The target is coenzyme PQQ synthesis protein D (PqqD) from Micromonosporaceae. The binder, a nanobody, sits against a largely hydrophobic patch of its strands and the neighboring loops.

Target sequence: MSEQQTTHRVDRARVVWRQTGQEIVVLDTVGAVYYGLDRSGALLWELLVTGTPESELVARLVRDAPVDPAQARKDVHTFLTELRRHGLLEPV

Starting nanobody: QVQLVESGGGLVRTGGSLRLSCAASGSIGSYYIMKWYRQAPGLQREWIATIVDEEFIQYASSVEGRFTGSRENEETVYLYLNNLEPEDTAVYYCEVLDVSTRKTYWGQGTQVTVSS

Predicted starting complex, target first:
Amino acid sequence: MSEQQTTHRVDRARVVWRQTGQEIVVLDTVGAVYYGLDRSGALLWELLVTGTPESELVARLVRDAPVDPAQARKDVHTFLTELRRHGLLEPV
Amino acid sequence: QVQLVESGGGLVRTGGSLRLSCAASGSIGSYYIMKWYRQAPGLQREWIATIVDEEFIQYASSVEGRFTGSRENEETVYLYLNNLEPEDTAVYYCEVLDVSTRKTYWGQGTQVTVSS
Repeated sequence: MSEQQTTHRVDRARVVWRQTGQEIVVLDTVGAVYYGLDRSGALLWELLVTGTPESELVARLVRDAPVDPAQARKDVHTFLTELRRHGLLEPV
Repeated sequence: QVQLVESGGGLVRTGGSLRLSCAASGSIGSYYIMKWYRQAPGLQREWIATIVDEEFIQYASSVEGRFTGSRENEETVYLYLNNLEPEDTAVYYCEVLDVSTRKTYWGQGTQVTVSS
């Protein structure tokens, strides 16, 4: 059996977003703050909208933003930590 | 000072449609974020939709595809409720966040009742 992982999901009651080219603009509708996500962040955000484990985020970066797996794991961890620090994800 | 009035609720049969409106007193520009919530008896208030502008609208999964929000002008936001089900029975509220002051305002609510 595969190991259970935390599902990470965008807090749709708190944030709205829209695609702008290959980037995404996010608005925190509680804090009234805008965030920009570059191409890589936008790819990850798409998975986070429906809910995803961290391993799927890493796999997406390795596949679509060719970086080595160790760097991808670090980048995903940093990204999730920042999103949670700003309150943009559903609590676990 | 902003005051909010919801309207458009009523009694409708399953499969029916309603249009709710939220009108704010005075001029409110693009610096307001409007949200719709609902509260059924004995339940917690549930977020339904957030409307920032005509291209910046987001829905709860429970209503996506059936409800459509729109912002007609600076003072009025609509929520179109289609294919209504008994589970949609609730008091519907609008909330406005004034972005510049970070103050929130709530309306008094409008009752939607869906009969089978």

All structures and outcomes here come from computed predictions, not from measurements. Numbering is sequential along each chain and follows no antibody scheme.

At the start, the binder's CDR2 lies across target V16, W17, R18 and L27, CDR1 meets L27 and T29, and CDR3 reaches G31 and A32. Binder W47, Q58, Y59 and E64 surround target R12. Every substitution is in the binder, and each mutant is compared with the current lead, the best design so far.

What happens with F to M at position 56 and I to L at position 57, both in CDR2?

Result: The pair is predicted to strengthen binding greatly, and this mutant becomes the current lead. M56 keeps the ring's contacts with target V16, W17 and R18 and adds L27 and Y34, perhaps because a flexible chain follows the surface better. L57 only grazes target V16, and binder Q58 trades hydrogen bonds to the target backbone for one to the R12 side chain. Neither substitution can be credited alone.

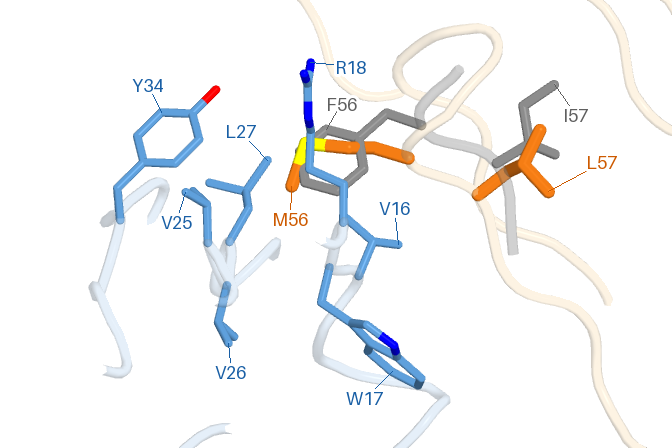
Positions 56 (F to M) and 57 (I to L) near target V16, W17, R18, L27 and Y34, with old side chains gray, new ones orange and target residues blue. Here and below, any dashes link polar atoms that lie close in one sampled model; the text counts only contacts that most of the models share.

What about I to A at position 33, in CDR1, with M to I at position 56?

Result: The combination is computed to be unfavorable. Small A33 loses target L27 and only brushes T29, while the shorter, branched I56 gives up W17, L27 and Y34. New polar contacts elsewhere apparently cannot replace that packing.

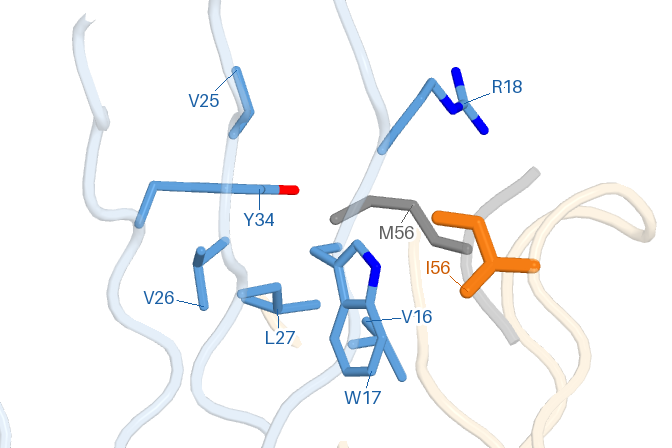
M to I at position 56, with target W17, L27 and Y34.

How does I to F at position 33 fare alongside Y to I at position 59, in CDR2?

Result: By the model, this mutant is far less likely to bind. In the current lead, I33 rests on target L27 and T29, and the Y59 backbone hydrogen-bonds to R12. The mutant cannot be placed reliably, so crowding by the new ring is only a guess.

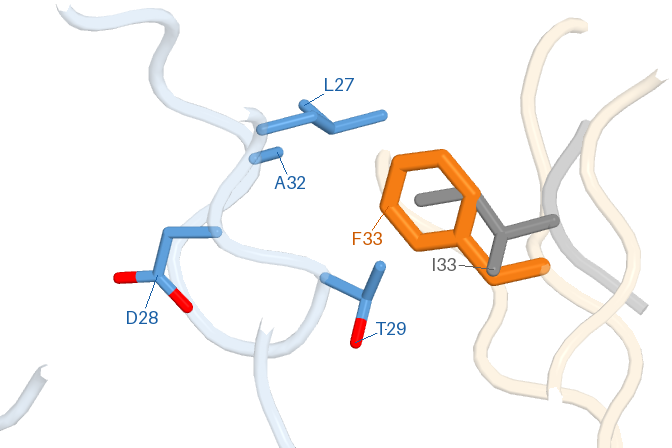
I to F at position 33, with target L27 and T29.

What if CDR2 takes L to A at position 57 and Y to S at position 59?

Result: Binding is predicted to weaken. A57 still skims target V16, and S59 keeps the backbone bond to R12. The cost may be indirect: binder M56 loses target V16 and W17, and binder V52 shifts from L27 to V16.

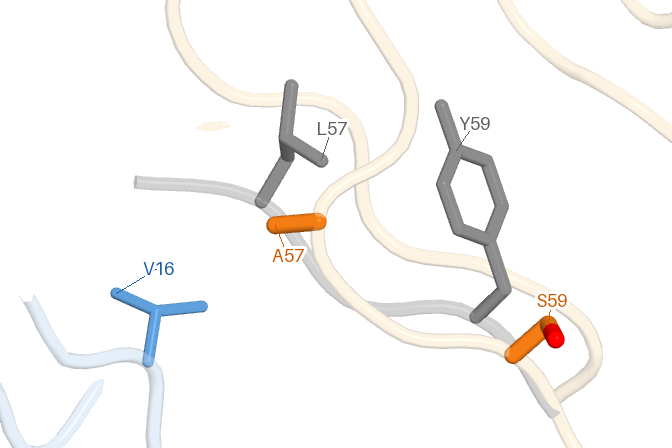
L to A at position 57 and Y to S at position 59, with target V16.

What follows from Y to H at position 31 and M to A at position 34, both in CDR1?

Result: The pair is computed to be favorable and is carried forward. Y31 has no lasting target contact, whereas H31 hydrogen-bonds to target Y34. Binder position 34 has no steady contact either way, and binder M56 gains target V25. The new bond may help, but so may a subtle reshaping of the loop.

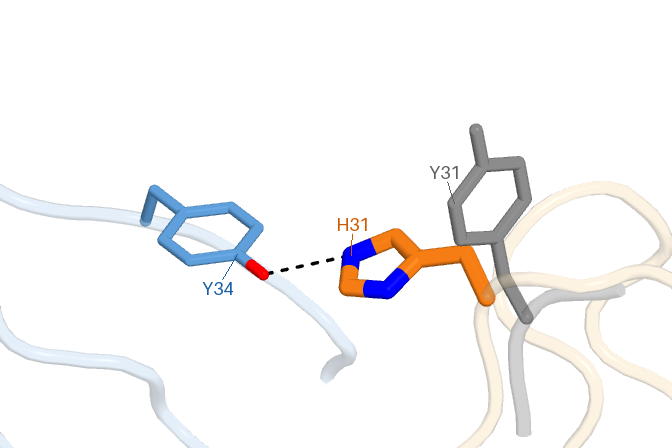
Y to H at position 31, with target Y34.

How about K to L at position 35, in CDR1, with Q to W at position 58, in CDR2?

Result: Predicted binding weakens sharply. The nanobody adopts a different pose, with L35 against target R18 and W58 against T20, E23 and V25. The lost hydrogen bonds, from K35 to target T29 and from Q58 to target R12, may help set the original orientation.

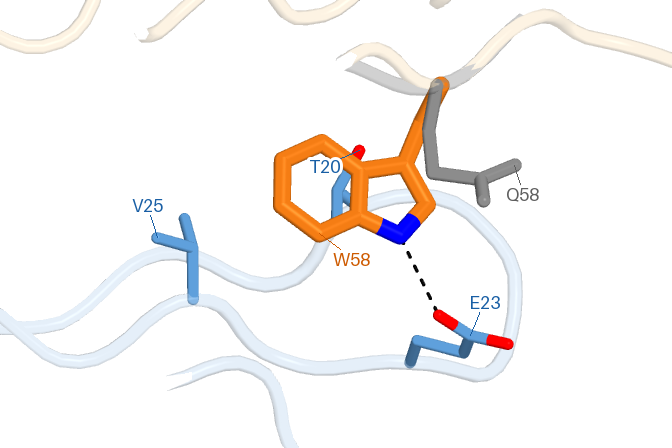
Q to W at position 58, with target T20, E23 and V25 and the old binder overlaid on the mutant's pose.

What do L to K at position 97 and V to I at position 99 do in CDR3?

Result: The model makes this mutant more likely to bind, and it becomes the current lead. Where L97 only brushes the target, K97 rests against V30, plausibly through the hydrocarbon part of its chain. I99 extends a light touch on target A32 to L27 and Y34. Elsewhere, binder K35 bonds to the target A13 backbone, D53 forms a salt bridge with target R18, and M56 settles on target L27, so the benefit may be spread widely.

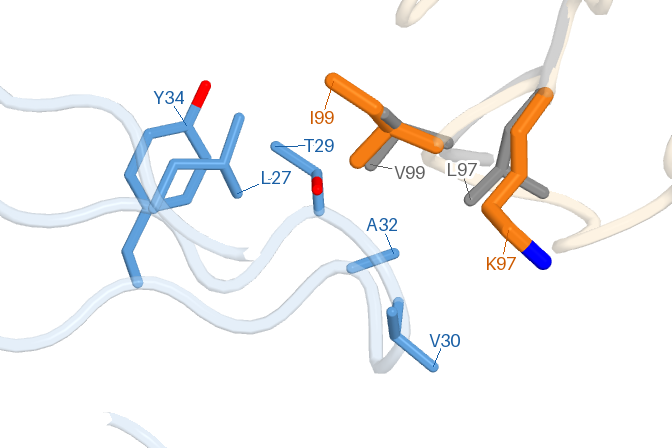
L to K at position 97 and V to I at position 99, with target L27, V30, A32 and Y34.

What comes of M to F at position 56 with I to V at position 99?

Result: Restoring these starting residues is computed to be strongly unfavorable. F56 loses target L27, V99 retreats from L27 and Y34, and binder D53 loses its salt bridge. Thinner coverage of L27 is a plausible cause.

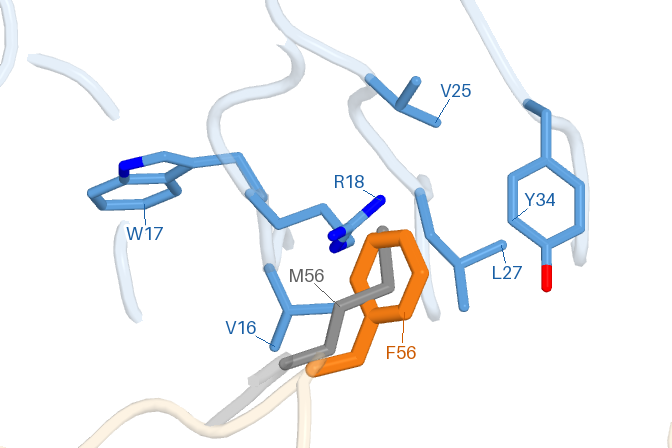
M to F at position 56, with target V25, L27 and Y34.

How does CDR2 respond to V to I at position 52 and D to T at position 53?

Result: The pair is predicted to weaken binding. I52 adds contact with target V16, but neutral T53 cannot form a salt bridge with R18, and binder E55 loses its own as well. The lost charge pairing probably outweighs the added packing.

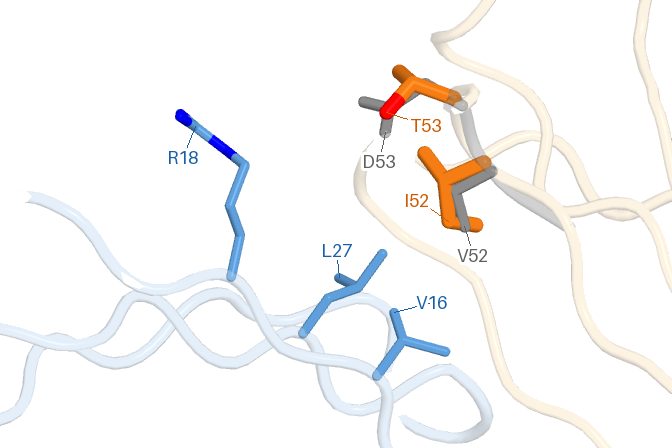
V to I at position 52 and D to T at position 53, with target V16, R18 and L27.

What about I to P at position 33 with R to L at position 102, in CDR3?

Result: Binding becomes much less likely, by the model. P33 keeps target T29 but loses L27, and proline may also distort the backbone. L102 keeps neither arginine's hydrogen bond to the target G31 backbone nor its packing against A32.

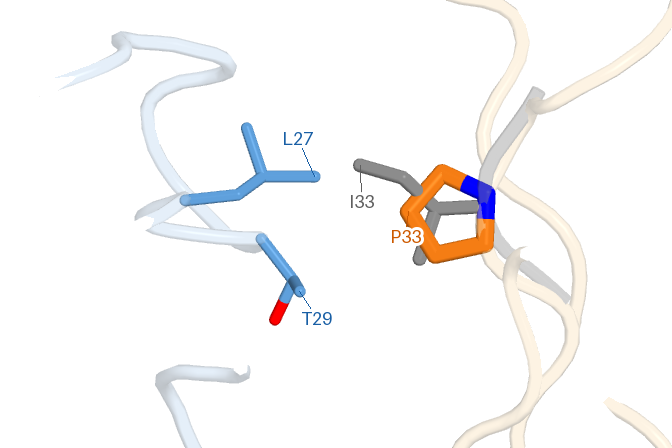
I to P at position 33, with target L27 and T29.

What is the effect of L to Q at position 57 and Q to I at position 58?

Result: A large loss of binding is predicted. I58 lies against target R12, V16 and W17, but its side chain cannot hydrogen-bond, and Q57 drifts from V16. Binder D53 also loses target R18, and M56 loses target L27. Extra hydrophobic contact at position 58 does not seem to compensate.

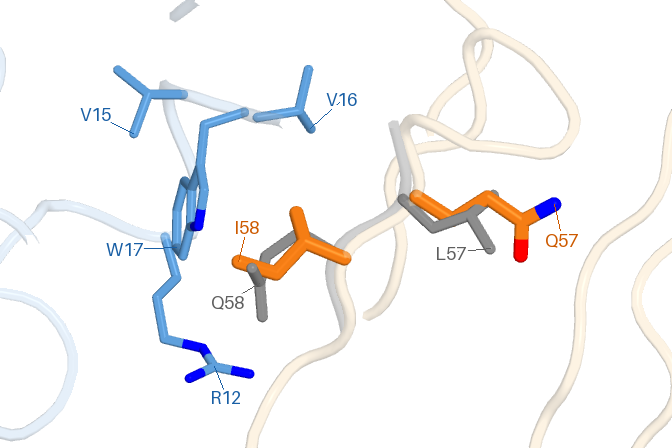
L to Q at position 57 and Q to I at position 58, with target R12, V16 and W17.

What happens with K to L at position 35 and K to M at position 97?

Result: The mutant is computed to be highly unfavorable, with no dependable pose. Leucine cannot make K35's hydrogen bonds to target A13 and T29, which may matter more than any change in the packing of position 97 against target V30.

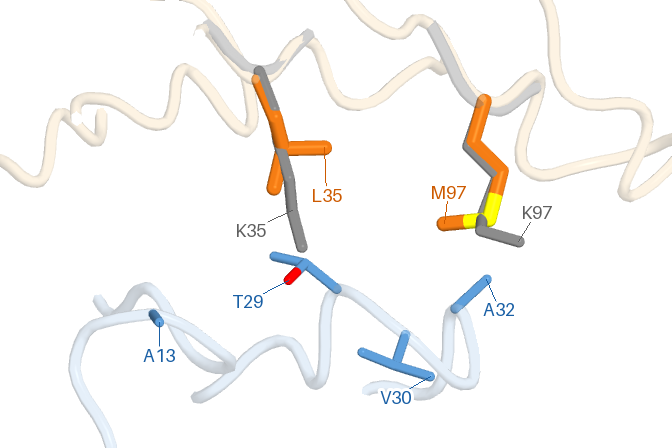
K to L at position 35 and K to M at position 97, overlaid on the current lead's pose, with target A13, T29 and V30.

How does the nanobody fare with I to L at position 33 and L to G at position 57?

Result: These substitutions are predicted to weaken binding. L33 stays against target T29 but slips off L27, as does binder V52, while G57 still grazes target V16. Binder K97 trades its packing on target V30 for hydrogen bonds to the backbone of T29 and V30. Leucine is the same size as isoleucine, so shape may matter at position 33, though glycine could also loosen CDR2.

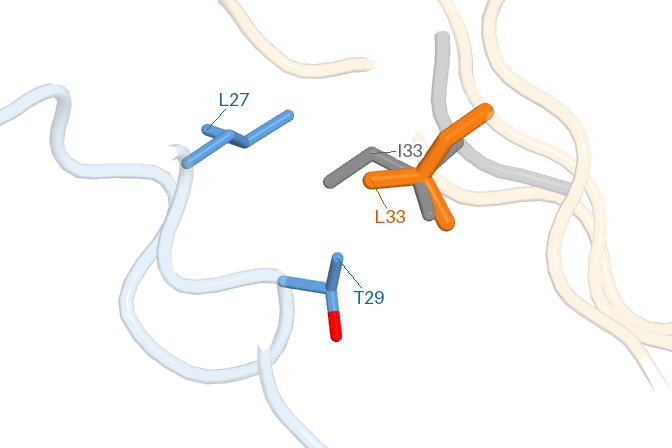
I to L at position 33, with target L27 and T29.

How does T to E at position 50, in CDR2, combine with R to Y at position 102?

Result: The model finds binding far less likely and settles on no trustworthy placement. T50 normally sits against target V16, where burying a charge could be costly. Tyrosine may also miss R102's bond to target G31, but neither idea can be checked without a pose.

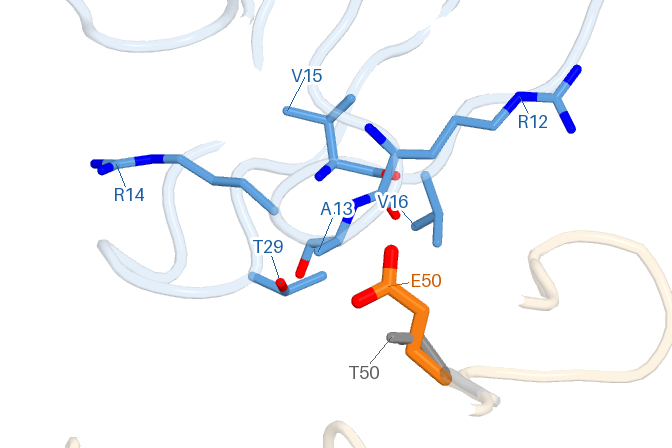
T to E at position 50, with target A13, V16 and T29.

What of M to L at position 56 with I to T at position 99?

Result: Predicted binding weakens. L56 holds target V16, W17 and R18 but loses V25, L27 and Y34, while T99 contacts only A32. This suggests that position 56 needs reach as well as hydrophobicity.

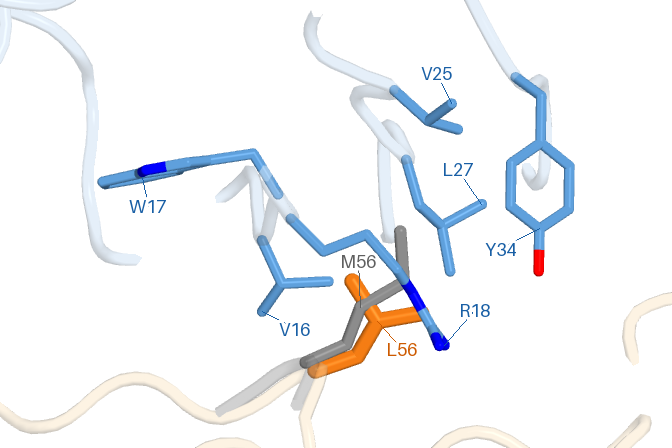
M to L at position 56, with target V16, W17, R18, V25, L27 and Y34.

What if Q to S at position 58 accompanies I to A at position 99?

Result: These smaller side chains are computed to be unfavorable. S58 bonds to the backbone of target R12 but gives up glutamine's side-chain bond and packing there. A99 no longer reaches target L27 or Y34, so both positions may contribute.

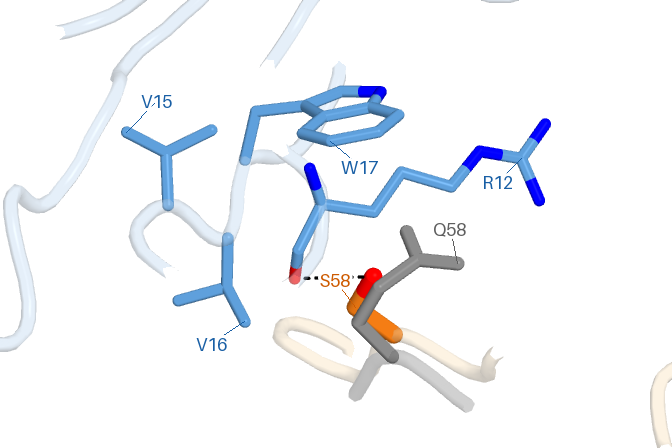
Q to S at position 58, with target R12 and V15.

How do E to L at position 55 and Y to E at position 59 affect CDR2?

Result: By the model, the mutant is less likely to bind. L55 still leans on target R18 but has no charge for a salt bridge, a likely cost. E59 keeps the backbone bond to target R12, although binder Q58 loses its packing there.

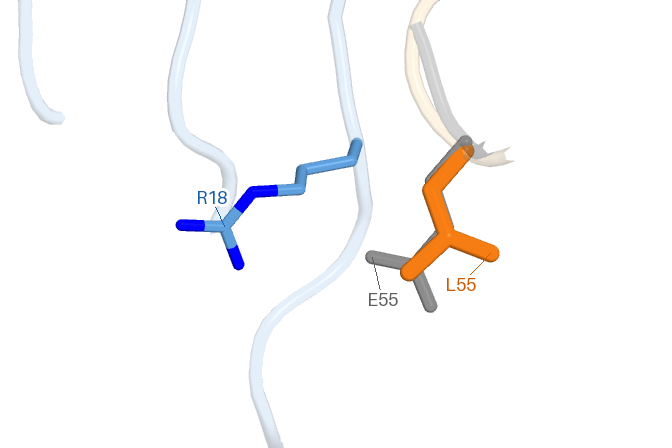
E to L at position 55, with target R18.

What follows from M to I at position 56 with L to I at position 57?

Result: The pair is predicted to weaken binding greatly. I56 retains only target V16 and R18, and I57 has no steady contact. Branching close to the backbone may suit this stretch poorly, despite new bonds from binder Q58 to the target backbone.

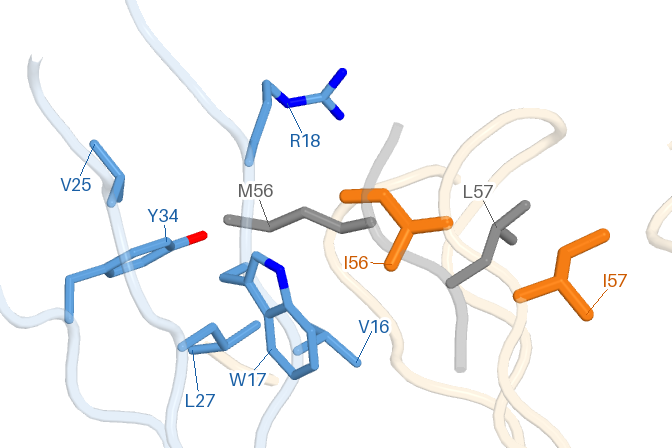
M to I at position 56 and L to I at position 57, with target V16, W17, R18, L27 and Y34.

The best design overall is the current lead, carrying H31, A34, M56, L57, K97 and I99. It is predicted to bind far better than the start, with a confidently modelled interface.

Final nanobody: QVQLVESGGGLVRTGGSLRLSCAASGSIGSHYIAKWYRQAPGLQREWIATIVDEEMLQYASSVEGRFTGSRENEETVYLYLNNLEPEDTAVYYCEVKDISTRKTYWGQGTQVTVSS

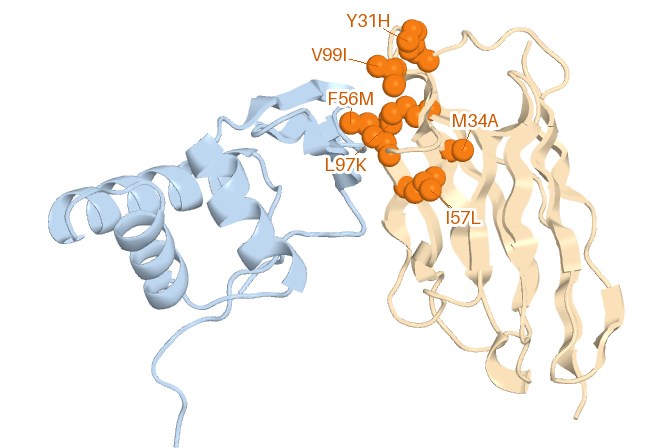
The final complex, with the target pale blue, the binder pale orange and the substituted side chains as orange spheres.

For this target, the predictions favor a hydrophobic center with polar anchors around it. Long, flexible methionine at binder position 56 spans target V16, W17, R18, V25, L27 and Y34, while binder I33 and V52 help cover L27. Acidic side chains at positions 53 and 55 pair with target R18, and binder Q58, E64 and the Y59 backbone hold target R12. The binder's long, basic K35, K97 and R102 engage the target loops at A13 and from T29 to A32.

The predictions disfavor branched or aromatic residues at position 56, replacing I33, removing the acids facing target R18, and hydrophobic replacements at positions 35, 58 and 102. Because the substitutions come in pairs, each of these preferences remains an inference.